# How an antibody Fv fits an HTH cro/C1-type domain

Our starting design is an antibody Fv set against the helices and loops of an HTH cro/C1-type domain-containing protein. Every structure and binding outcome here comes from computation, and none has been measured.

Target: MSERLANSLKDERARLNLTQADLATLVGVSRKTINTVENEVFVPSALLALKLAAALGKPVEAVFRVEYG

Starting design: VH: QLQLQESGPGLVKPSETLTLTCTVSGGSVSDLYYYWVWIRQPPGKGLEWIGHIFPFGATKYNPSLKSRVTVSVDTSKNQFSLKLNSVAATDTALYYCAREDNHDGSLHVEIWGQGTLVTVSS VL: QSALTQPASVSGSPGQSITISCTGTSSDIGGGKYVSWYQQHPGKAPELMIYKVSERPSGVSDRFSGSKSGNTASLTISGLQAEDEADYYCSSGRLILPSVFGGGTKLTVL

Computed backbone of the complex, before any changes:
Amino acid sequence: MSERLANSLKDERARLNLTQADLATLVGVSRKTINTVENEVFVPSALLALKLAAALGKPVEAVFRVEYG
Amino acid sequence: QLQLQESGPGLVKPSETLTLTCTVSGGSVSDLYYYWVWIRQPPGKGLEWIGHIFPFGATKYNPSLKSRVTVSVDTSKNQFSLKLNSVAATDTALYYCAREDNHDGSLHVEIWGQGTLVTVSS
Amino acid sequence: QSALTQPASVSGSPGQSITISCTGTSSDIGGGKYVSWYQQHPGKAPELMIYKVSERPSGVSDRFSGSKSGNTASLTISGLQAEDEADYYCSSGRLILPSVFGGGTKLTVL
Repeated sequence: MSERLANSLKDERARLNLTQADLATLVGVSRKTINTVENEVFVPSALLALKLAAALGKPVEAVFRVEYG
Repeated sequence: QLQLQESGPGLVKPSETLTLTCTVSGGSVSDLYYYWVWIRQPPGKGLEWIGHIFPFGATKYNPSLKSRVTVSVDTSKNQFSLKLNSVAATDTALYYCAREDNHDGSLHVEIWGQGTLVTVSS
Repeated sequence: QSALTQPASVSGSPGQSITISCTGTSSDIGGGKYVSWYQQHPGKAPELMIYKVSERPSGVSDRFSGSKSGNTASLTISGLQAEDEADYYCSSGRLILPSVFGGGTKLTVL
């Protein structure tokens, strides 16, 4: 059973007309960090996930989800 | 139940620094979803957004004021503050502290303080 | 930095509908940008009437509605009442750029 942390970052950025660099600026990380989280290459810390959701004005569970299989 | 109360001097001399403090009750300045903002209104004129600070410590300021303004948070006192350097008569205004909410990326001012009048005069 | 443009004044008679415009640029009103509206009675703090272009906070009458088209947002007040006489401000609350207020509109109820 493989579990993954899926996210809506790409869709939320597009809705708000934000680049990856813009979102990185809002939460104080590099653009590369946003890119790797968005593409599921890097699983963010709980702190980073909470910051990302707060910057988007959404609950964390609306931006990130656990998926199985 | 969240309430905001401005405090500070009502009179400041030209070229001096204005410092105002906003006390937050019924909520926390550390909440991740809220921005703490200062807005002013010169007598008989419109509203001017000054600047805000949000939970990660980042600030944004009105470009016309950016060189003179600082907004900061004191979590131990549940307060946030405005410092405006080198004041002039044009800084005479009613100063509001307020809370901006971020709803789906929409920043808007949900809760306002009562306002405190600051007069810049020699 | 951009100021939002509002008419200096509008007027209407009780029972009528009026609209207050708020015009900016693609960086503040256009596209997916959000607009909020505030009502201010004399001697009082402003109060949020509309956010997210068209959403009403709890307790705000459904006589108040918001919309936007292109770079112009609109606040419409239907069934105009004497207590609606106030100053009205639009605002663009922006995540990346500093927020801005419009110059304000004085509504007179005749």

H: marks the binder's heavy chain and L: its light chain, while target residues have no prefix. Numbering runs sequentially along each chain, not by an antibody scheme.

CDR-H3 mostly engages the target's backbone. H:Asn102 hydrogen-bonds to the main chain of Ala54 and Ala55, the backbone of H:Asp104 bonds to Arg15 and Gly57, and that of H:Gly105 to Leu56. Nearby, H:Tyr33 lies against Ala54, Gly57 and Lys58, and H:Phe56 against Lys51. From the light chain, L:Tyr34 hydrogen-bonds to Arg15, while L:Leu95 and L:Ile96 meet Leu26.

## The edge at Gly57

Trial 1 makes H:His103→Gln, where the histidine only grazes Gly57. Does this mutation cost us anything in binding?

Prediction: no, it gains binding, and this becomes the working design, the base for further mutations. Glutamine grazes Gly57 just as lightly, so the contacts do not explain the gain.

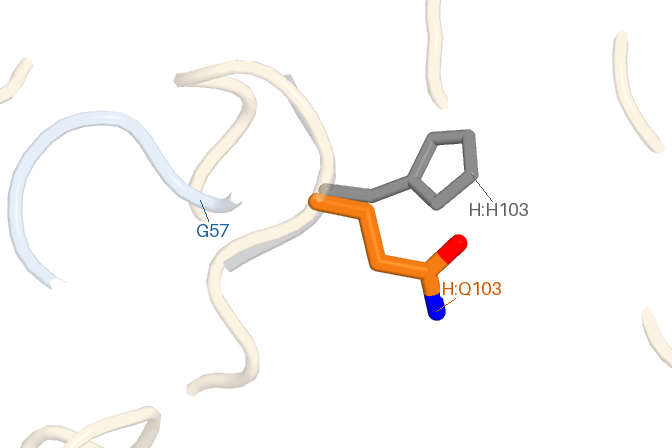
H:His103→Gln beside Gly57, with the old side chain gray, the new one orange and the target blue. Throughout, dashed lines are the polar contacts of just the one model drawn; only those that persist from model to model count as bonds in the text.

## The helical surface around Leu26 and Lys51

Trial 2 combines H:Phe56→Trp, L:Asp28→Asn and L:Ile96→Gly. The phenylalanine rests on Val27 and Lys51, the aspartate has no lasting contact, and the isoleucine covers Leu18, Asp22 and Leu26. Is the set harmful or helpful to the complex?

Prediction: harmful. Tryptophan adds packing on Leu26 and a hydrogen bond to its backbone, but glycine merely brushes Leu18, and L:Tyr34 loses its bond to Arg15. We cannot assign blame to one mutation.

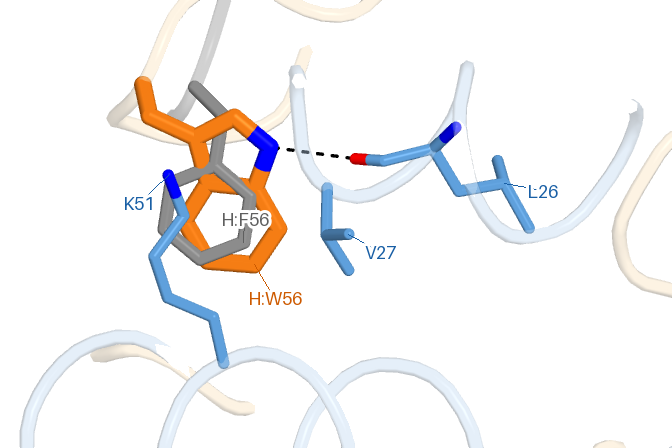
H:Phe56→Trp with Leu26, Val27 and Lys51.

Trial 3 makes just H:Phe56→Trp and L:Ile96→Gly, starting from those same contacts. For binding, is this variant an upgrade or a downgrade?

Prediction: a downgrade. Tryptophan again bonds to Leu26 and now reaches Ala55, while glycine only skims Leu26. The loss therefore does not require the L:Asp28 mutation, though the other two remain entangled.

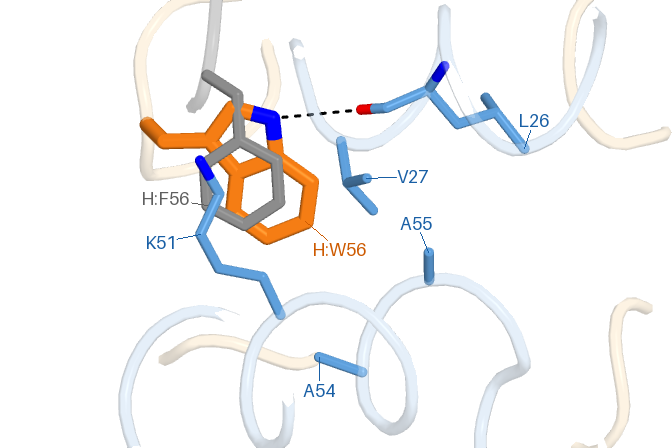
H:Phe56→Trp among Leu26, Val27, Lys51, Ala54 and Ala55.

Trial 4 joins H:Phe56→Trp, over Val27 and Lys51, with H:Tyr35→Leu and L:Leu97→Lys. The tyrosine grazes Leu26, and L:Leu97 has no regular target partner. Good or bad for binding?

Prediction: good, and all three enter the working design. Tryptophan bonds to the Leu26 backbone and spreads over Val27, Lys51, Ala54 and Ala55. The other new residues make no lasting contact, and L:Tyr34 lets go of Arg15. An indole offers both a broad face and a hydrogen-bond donor, which plausibly suits this surface, but its companions may contribute indirectly.

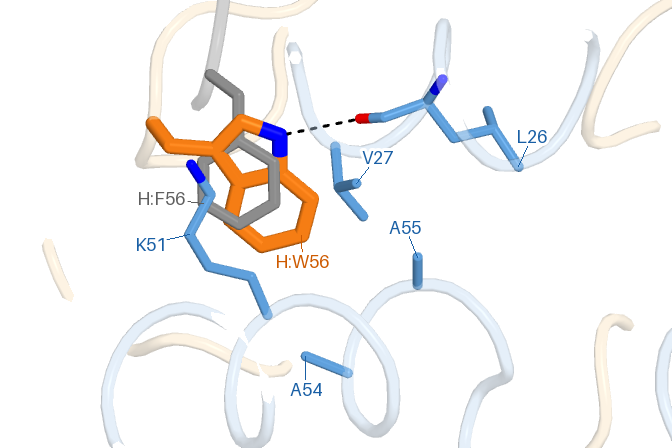
H:Phe56→Trp against Leu26, Val27, Lys51, Ala54 and Ala55.

## CDR-H3 along Leu56 to Lys58

Trial 5 brings H:Asp104→Glu and H:Gly105→Lys. The old pair makes backbone hydrogen bonds to Arg15, Gly57 and Leu56, and the aspartate now forms a salt bridge with Lys58. Assume both are introduced. Is binding expected to drop?

Prediction: yes, sharply. The bonds and salt bridge vanish, leaving glutamate against Lys58 and lysine against Arg15 and Leu16. Glutamate keeps the charge, so the likelier trouble is shape: longer side chains may keep the two backbones from meeting.

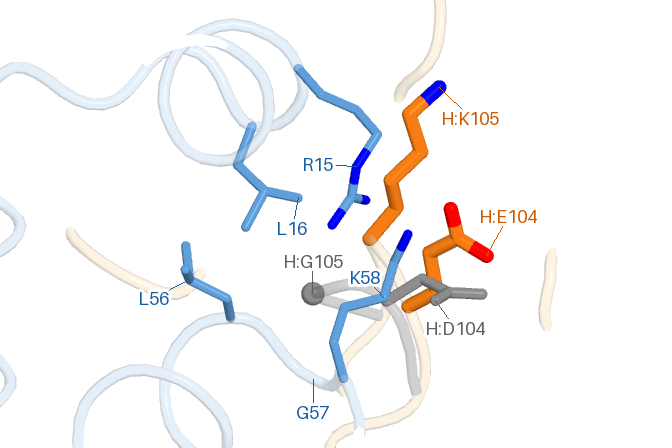
H:Asp104→Glu and H:Gly105→Lys with Arg15, Leu16, Leu56, Gly57 and Lys58.

## CDR-L3 and the target's leucines

Trial 6 makes L:Leu95→Tyr and L:Ile96→Asn. Both old residues touch Leu26, and the isoleucine also meets Leu18 and Asp22. Does this variant retain less affinity than the working design?

Prediction: yes, it retains less. Tyrosine reaches Leu16, Leu18 and Leu26 and bonds to the Ala55 backbone, but asparagine makes only glancing contacts, and H:Trp56 loses Val27. Added bulk or polarity may fit this greasy patch poorly.

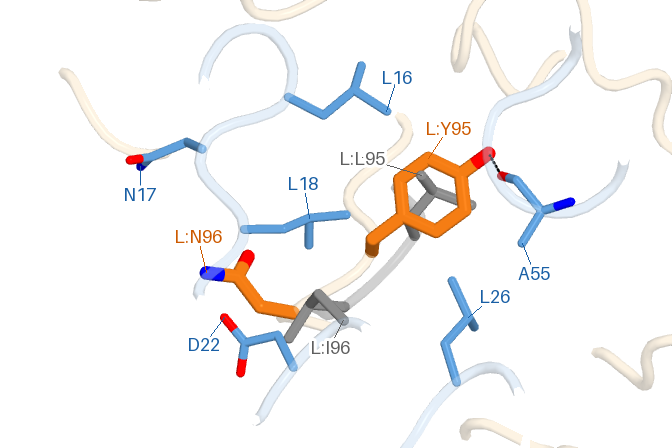
L:Leu95→Tyr and L:Ile96→Asn with Leu16, Asn17, Leu18, Asp22, Leu26 and Ala55.

Trial 7 pairs H:Ala58→Val with L:Ile96→Gly. The alanine brushes Thr25 and Leu26, while the isoleucine covers Leu18, Asp22 and Leu26. Does the pair cost us any binding?

Prediction: no, it gains, and both join the working design. Valine settles on Leu26, glycine only skims it, and L:Tyr34 regains Arg15, although H:Leu32 loosens from Leu50 and Ala54. Valine may supply nonpolar contact that the isoleucine gives up. The same glycine appears in two earlier losses, so its company evidently matters.

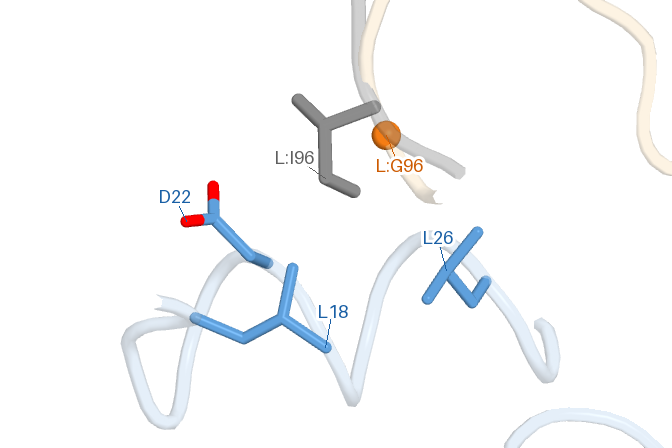
L:Ile96→Gly beside Leu18, Asp22 and Leu26.

Trial 8 makes L:Gly93→Ser, at a position without steady target contact, and L:Leu95→Ile, on Leu26. Is that harmful or helpful?

Prediction: neither, roughly neutral, and the working design stands. Serine finds no partner and isoleucine keeps Leu26. H:Trp56 loses Ala55 and L:Tyr34 loses Arg15, apparently at little cost.

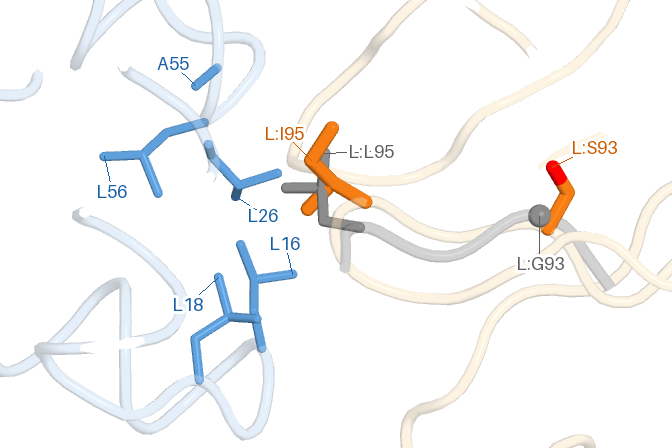
L:Leu95→Ile and L:Gly93→Ser near Leu16, Leu18, Leu26, Ala55 and Leu56.

Trial 9 takes L:Leu95→Ile alone, at that same Leu26 contact. An upgrade or a downgrade?

Prediction: a sideways move, not carried forward. Isoleucine holds Leu26, H:Phe54 picks up Ala55, and the L:Tyr34 bond slips again. The position seems indifferent to where the side chain branches.

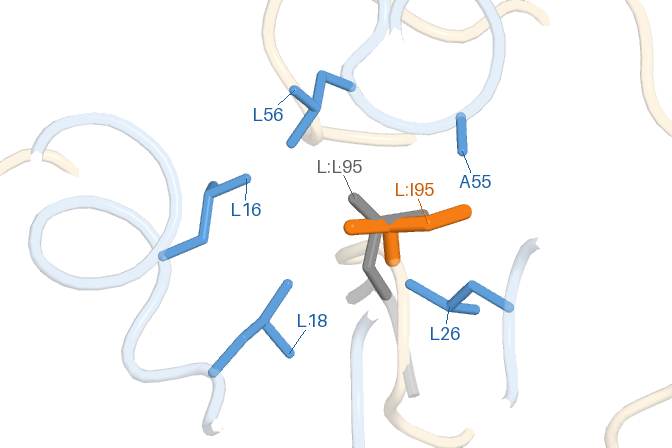
L:Leu95→Ile with Leu16, Leu18, Leu26, Ala55 and Leu56.

Trial 10 changes the same neighbour of Leu26 with L:Leu95→Trp. Good or bad for binding?

Prediction: bad, by a wide margin. Tryptophan keeps Leu26 and adds Leu18, so lost contacts do not explain it. Taken with the tyrosine variant, this suggests that a large ring is hard to accommodate here, even when it touches more of the target.

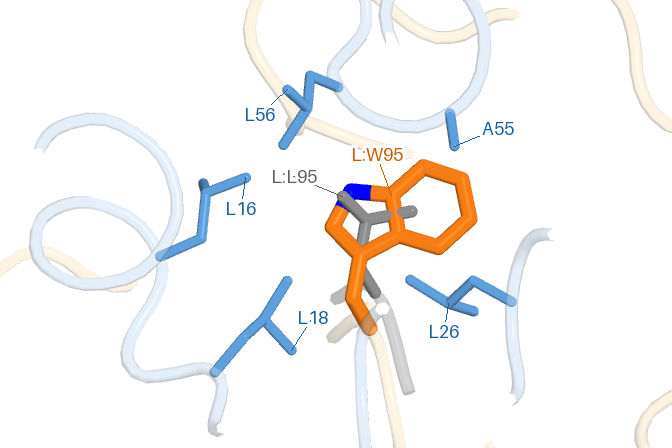
L:Leu95→Trp among Leu16, Leu18, Leu26, Ala55 and Leu56.

## The heavy chain on the Leu50 to Ala55 helix

Trial 11 combines H:Asp31→Asn, H:Leu32→Ile and H:Glu110→Asp. Only the leucine touches the target, lightly, at Leu50 and Ala54. If all three go in, is binding expected to drop?

Prediction: no, it stays about level, and none is kept. Isoleucine sits against Leu50, Lys51 and Ala54, but H:Tyr33 loses Ala54, L:Tyr34 loses Arg15 and L:Leu95 loses Leu26. Gains and losses may cancel.

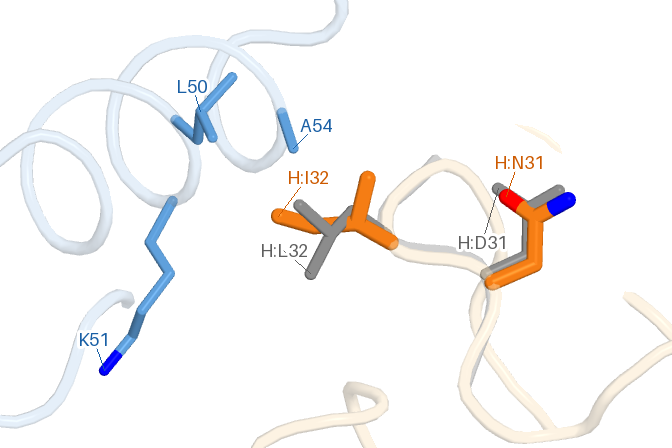
H:Leu32→Ile and H:Asp31→Asn beside Leu50, Lys51 and Ala54.

Trial 12 makes H:Trp56→Phe and H:Val58→Ala. The tryptophan bonds to the Leu26 backbone and covers Val27, Lys51, Ala54 and Ala55, while the valine rests on Leu26. Does this variant retain less affinity than the working design?

Prediction: yes, far less. Phenylalanine has no side-chain donor for that bond and also loses Ala54, while alanine still meets Leu26. The contacts point toward the missing indole, but the outcome belongs to the pair.

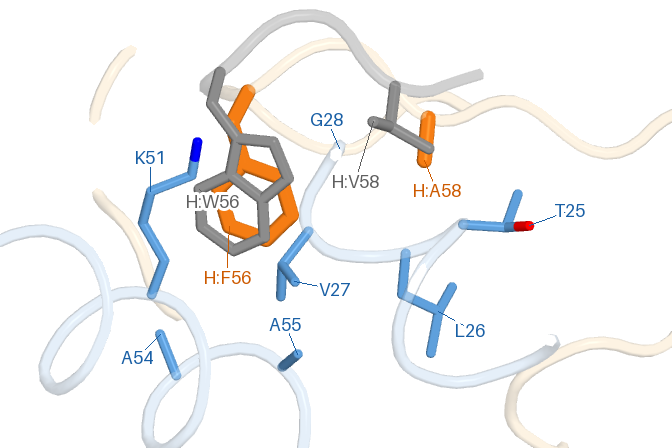
H:Trp56→Phe and H:Val58→Ala with Thr25 through Gly28, Lys51, Ala54 and Ala55.

Trial 13 makes H:Asp31→Asn, H:Leu32→Ile and L:Ser99→Thr. Again only the leucine reaches the target, brushing Leu50 and Ala54. Does this cost us anything?

Prediction: no cost; binding roughly holds, and the working design is unchanged. Isoleucine again meets Leu50, Lys51 and Ala54, now without losses elsewhere. Closer packing here seems to buy little even when no contact is surrendered.

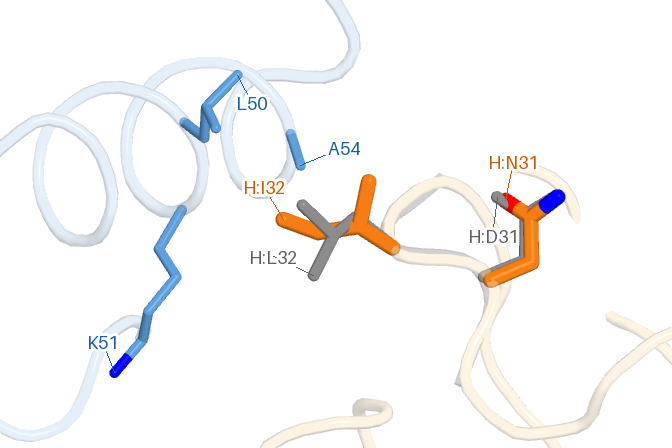
H:Leu32→Ile and H:Asp31→Asn with Leu50, Lys51 and Ala54.

## CDR-H3 and its neighbouring loops

Trial 14 combines H:Leu32→Val, H:Asn102→His and L:Tyr34→Ile. The leucine grazes Leu50 and Ala54, the asparagine bonds to the Ala54 and Ala55 backbone and touches Gly57, and the tyrosine bonds to Arg15. Harmful or helpful?

Prediction: very harmful. Valine meets Ala54, isoleucine has no steady contact, and histidine keeps the Ala54 bond but only leans on Ala55. The bonds from H:Asp104 to Arg15 and H:Gly105 to Leu56 also go. Since the L:Tyr34 bond has slipped harmlessly before, a disturbed CDR-H3 is the likelier cause, though it is not isolated.

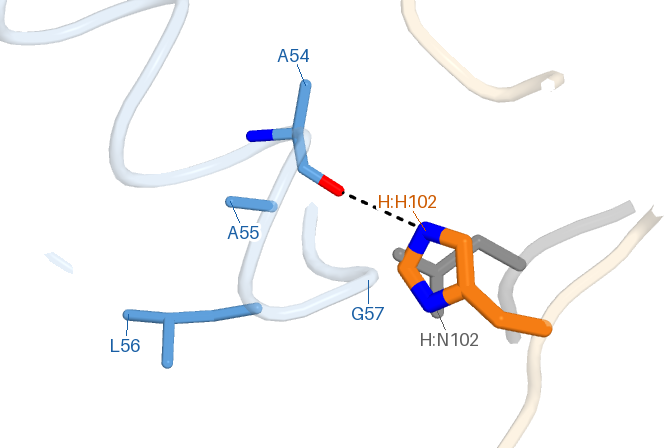
H:Asn102→His with Ala54, Ala55, Leu56 and Gly57.

Trial 15 pairs H:Leu32→Arg, at the light contact with Leu50 and Ala54, with H:Asp104→Gly. The aspartate bridges to Lys58, and its backbone bonds to Arg15 and Gly57. An upgrade or a downgrade?

Prediction: a downgrade. Glycine preserves both backbone bonds but cannot form the salt bridge. Arginine rests on Ala54, and H:Trp56 loses Val27. Removing an acid and adding a base may both be unwelcome on a surface bearing Lys51 and Lys58.

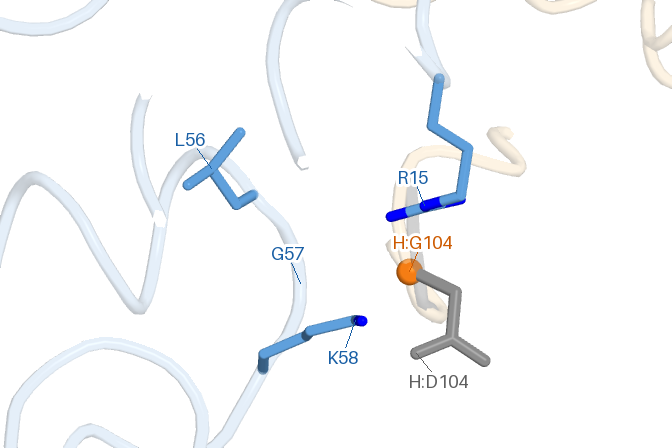
H:Asp104→Gly with Arg15, Leu56, Gly57 and Lys58.

Trial 16 makes H:Gln103→His and H:Asp104→Gln. The old glutamine skims Gly57, and the aspartate holds Arg15, Gly57 and Lys58. Good or bad for binding?

Prediction: bad. Histidine still skims Gly57, and H:Gln104 keeps the backbone bonds without the salt bridge. The bonds from H:Gly105 to Leu56 and L:Tyr34 to Arg15 disappear. The missing charge may matter, but this variant also undoes the favorable mutation of trial 1.

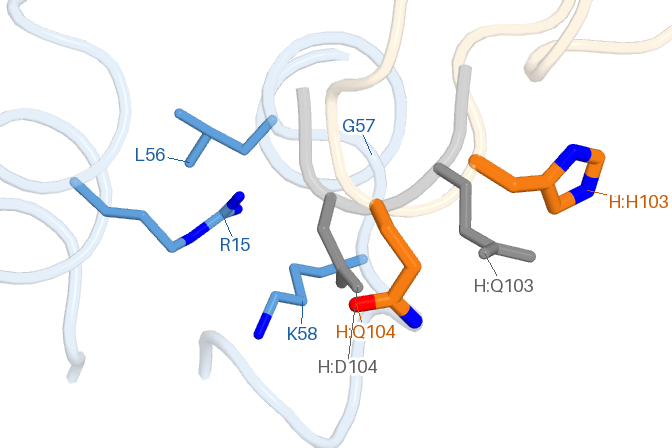
H:Asp104→Gln and H:Gln103→His with Arg15, Leu56, Gly57 and Lys58.

Trial 17 returns to CDR-L3 and its Leu26 contact. Assume L:Leu95→Val is introduced. Is binding expected to drop?

Prediction: no, it stays about level, and leucine remains in the working design. Valine still reaches Leu26, H:Phe54 gains Ala55, and L:Tyr34 releases Arg15. A modest aliphatic side chain appears sufficient.

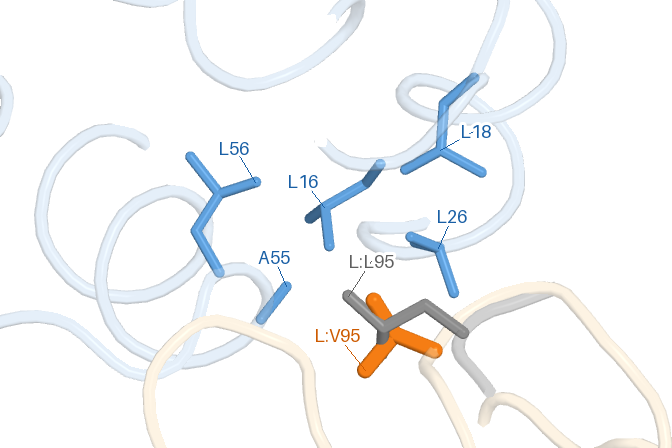
L:Leu95→Val near Leu16, Leu18, Leu26, Ala55 and Leu56.

Trial 18 combines H:Trp56→Met, H:Asn102→Tyr and H:Gln103→Asn. The tryptophan bonds to the Leu26 backbone, the asparagine to that of Ala54 and Ala55, and the glutamine brushes Gly57. Does this variant retain less affinity than the working design?

Prediction: yes, far less. The binder cannot be placed reliably on the target, so there are no new contacts to interpret. Replacing two backbone-binding side chains at once may remove too much of what positions it.

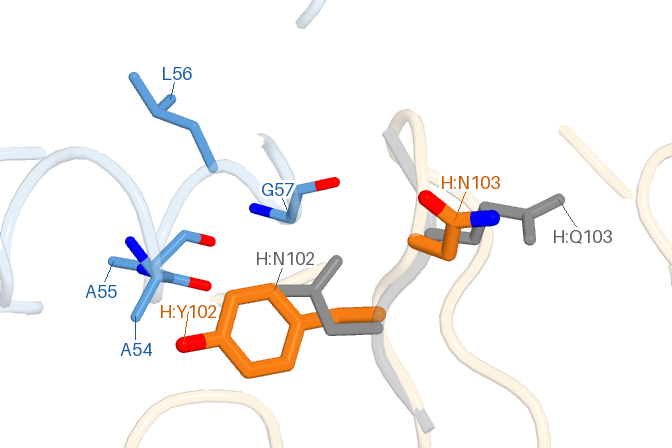
H:Asn102→Tyr and H:Gln103→Asn, laid onto the working design's pose beside Ala54, Ala55, Leu56 and Gly57.

## The whole interface

The best design is the one from trial 7, predicted to bind far better than the start, with a confidently modelled interface. It carries H:Tyr35→Leu, H:Phe56→Trp, H:Ala58→Val, H:His103→Gln, L:Ile96→Gly and L:Leu97→Lys.

Final design: VH: QLQLQESGPGLVKPSETLTLTCTVSGGSVSDLYYLWVWIRQPPGKGLEWIGHIFPWGVTKYNPSLKSRVTVSVDTSKNQFSLKLNSVAATDTALYYCAREDNQDGSLHVEIWGQGTLVTVSS VL: QSALTQPASVSGSPGQSITISCTGTSSDIGGGKYVSWYQQHPGKAPELMIYKVSERPSGVSDRFSGSKSGNTASLTISGLQAEDEADYYCSSGRLGKPSVFGGGTKLTVL

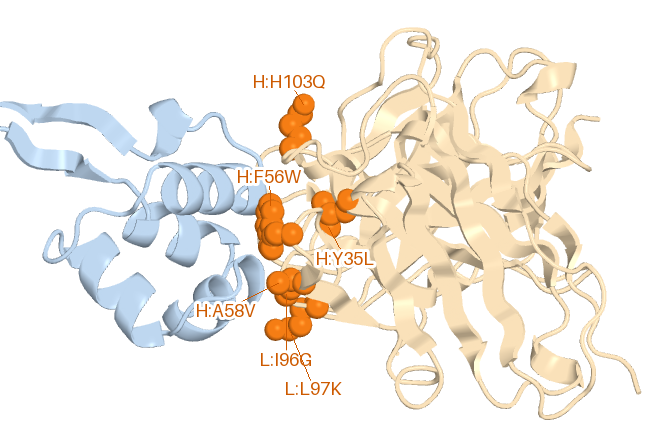
The final complex, with the target pale blue, the binder pale orange and side chains that differ from the start as orange spheres.

So what does this target want? The predictions favor hydrogen bonds to its backbone, surrounded by well-sized nonpolar packing. In CDR-H2 they favor H:Trp56 and H:Val58 together: a broad ring that can donate a bond to Leu26, and a small branched side chain against that same leucine. H:Phe54 and H:Tyr33 add aromatic packing, though neither is varied.

In CDR-H3 they favor the compact amide of H:Asn102, the short acid of H:Asp104 facing Lys58, and H:Gly105 close against Leu56, all inferred from combined mutations. Glutamine is preferred to histidine at H:103 in a direct comparison. At L:95, leucine, isoleucine and valine serve about equally.

The predictions argue against large aromatics at L:95, added bulk at the backbone-binding positions of CDR-H3, and giving up the Lys58 salt bridge. Extra contact alone is not enough to improve predicted binding here.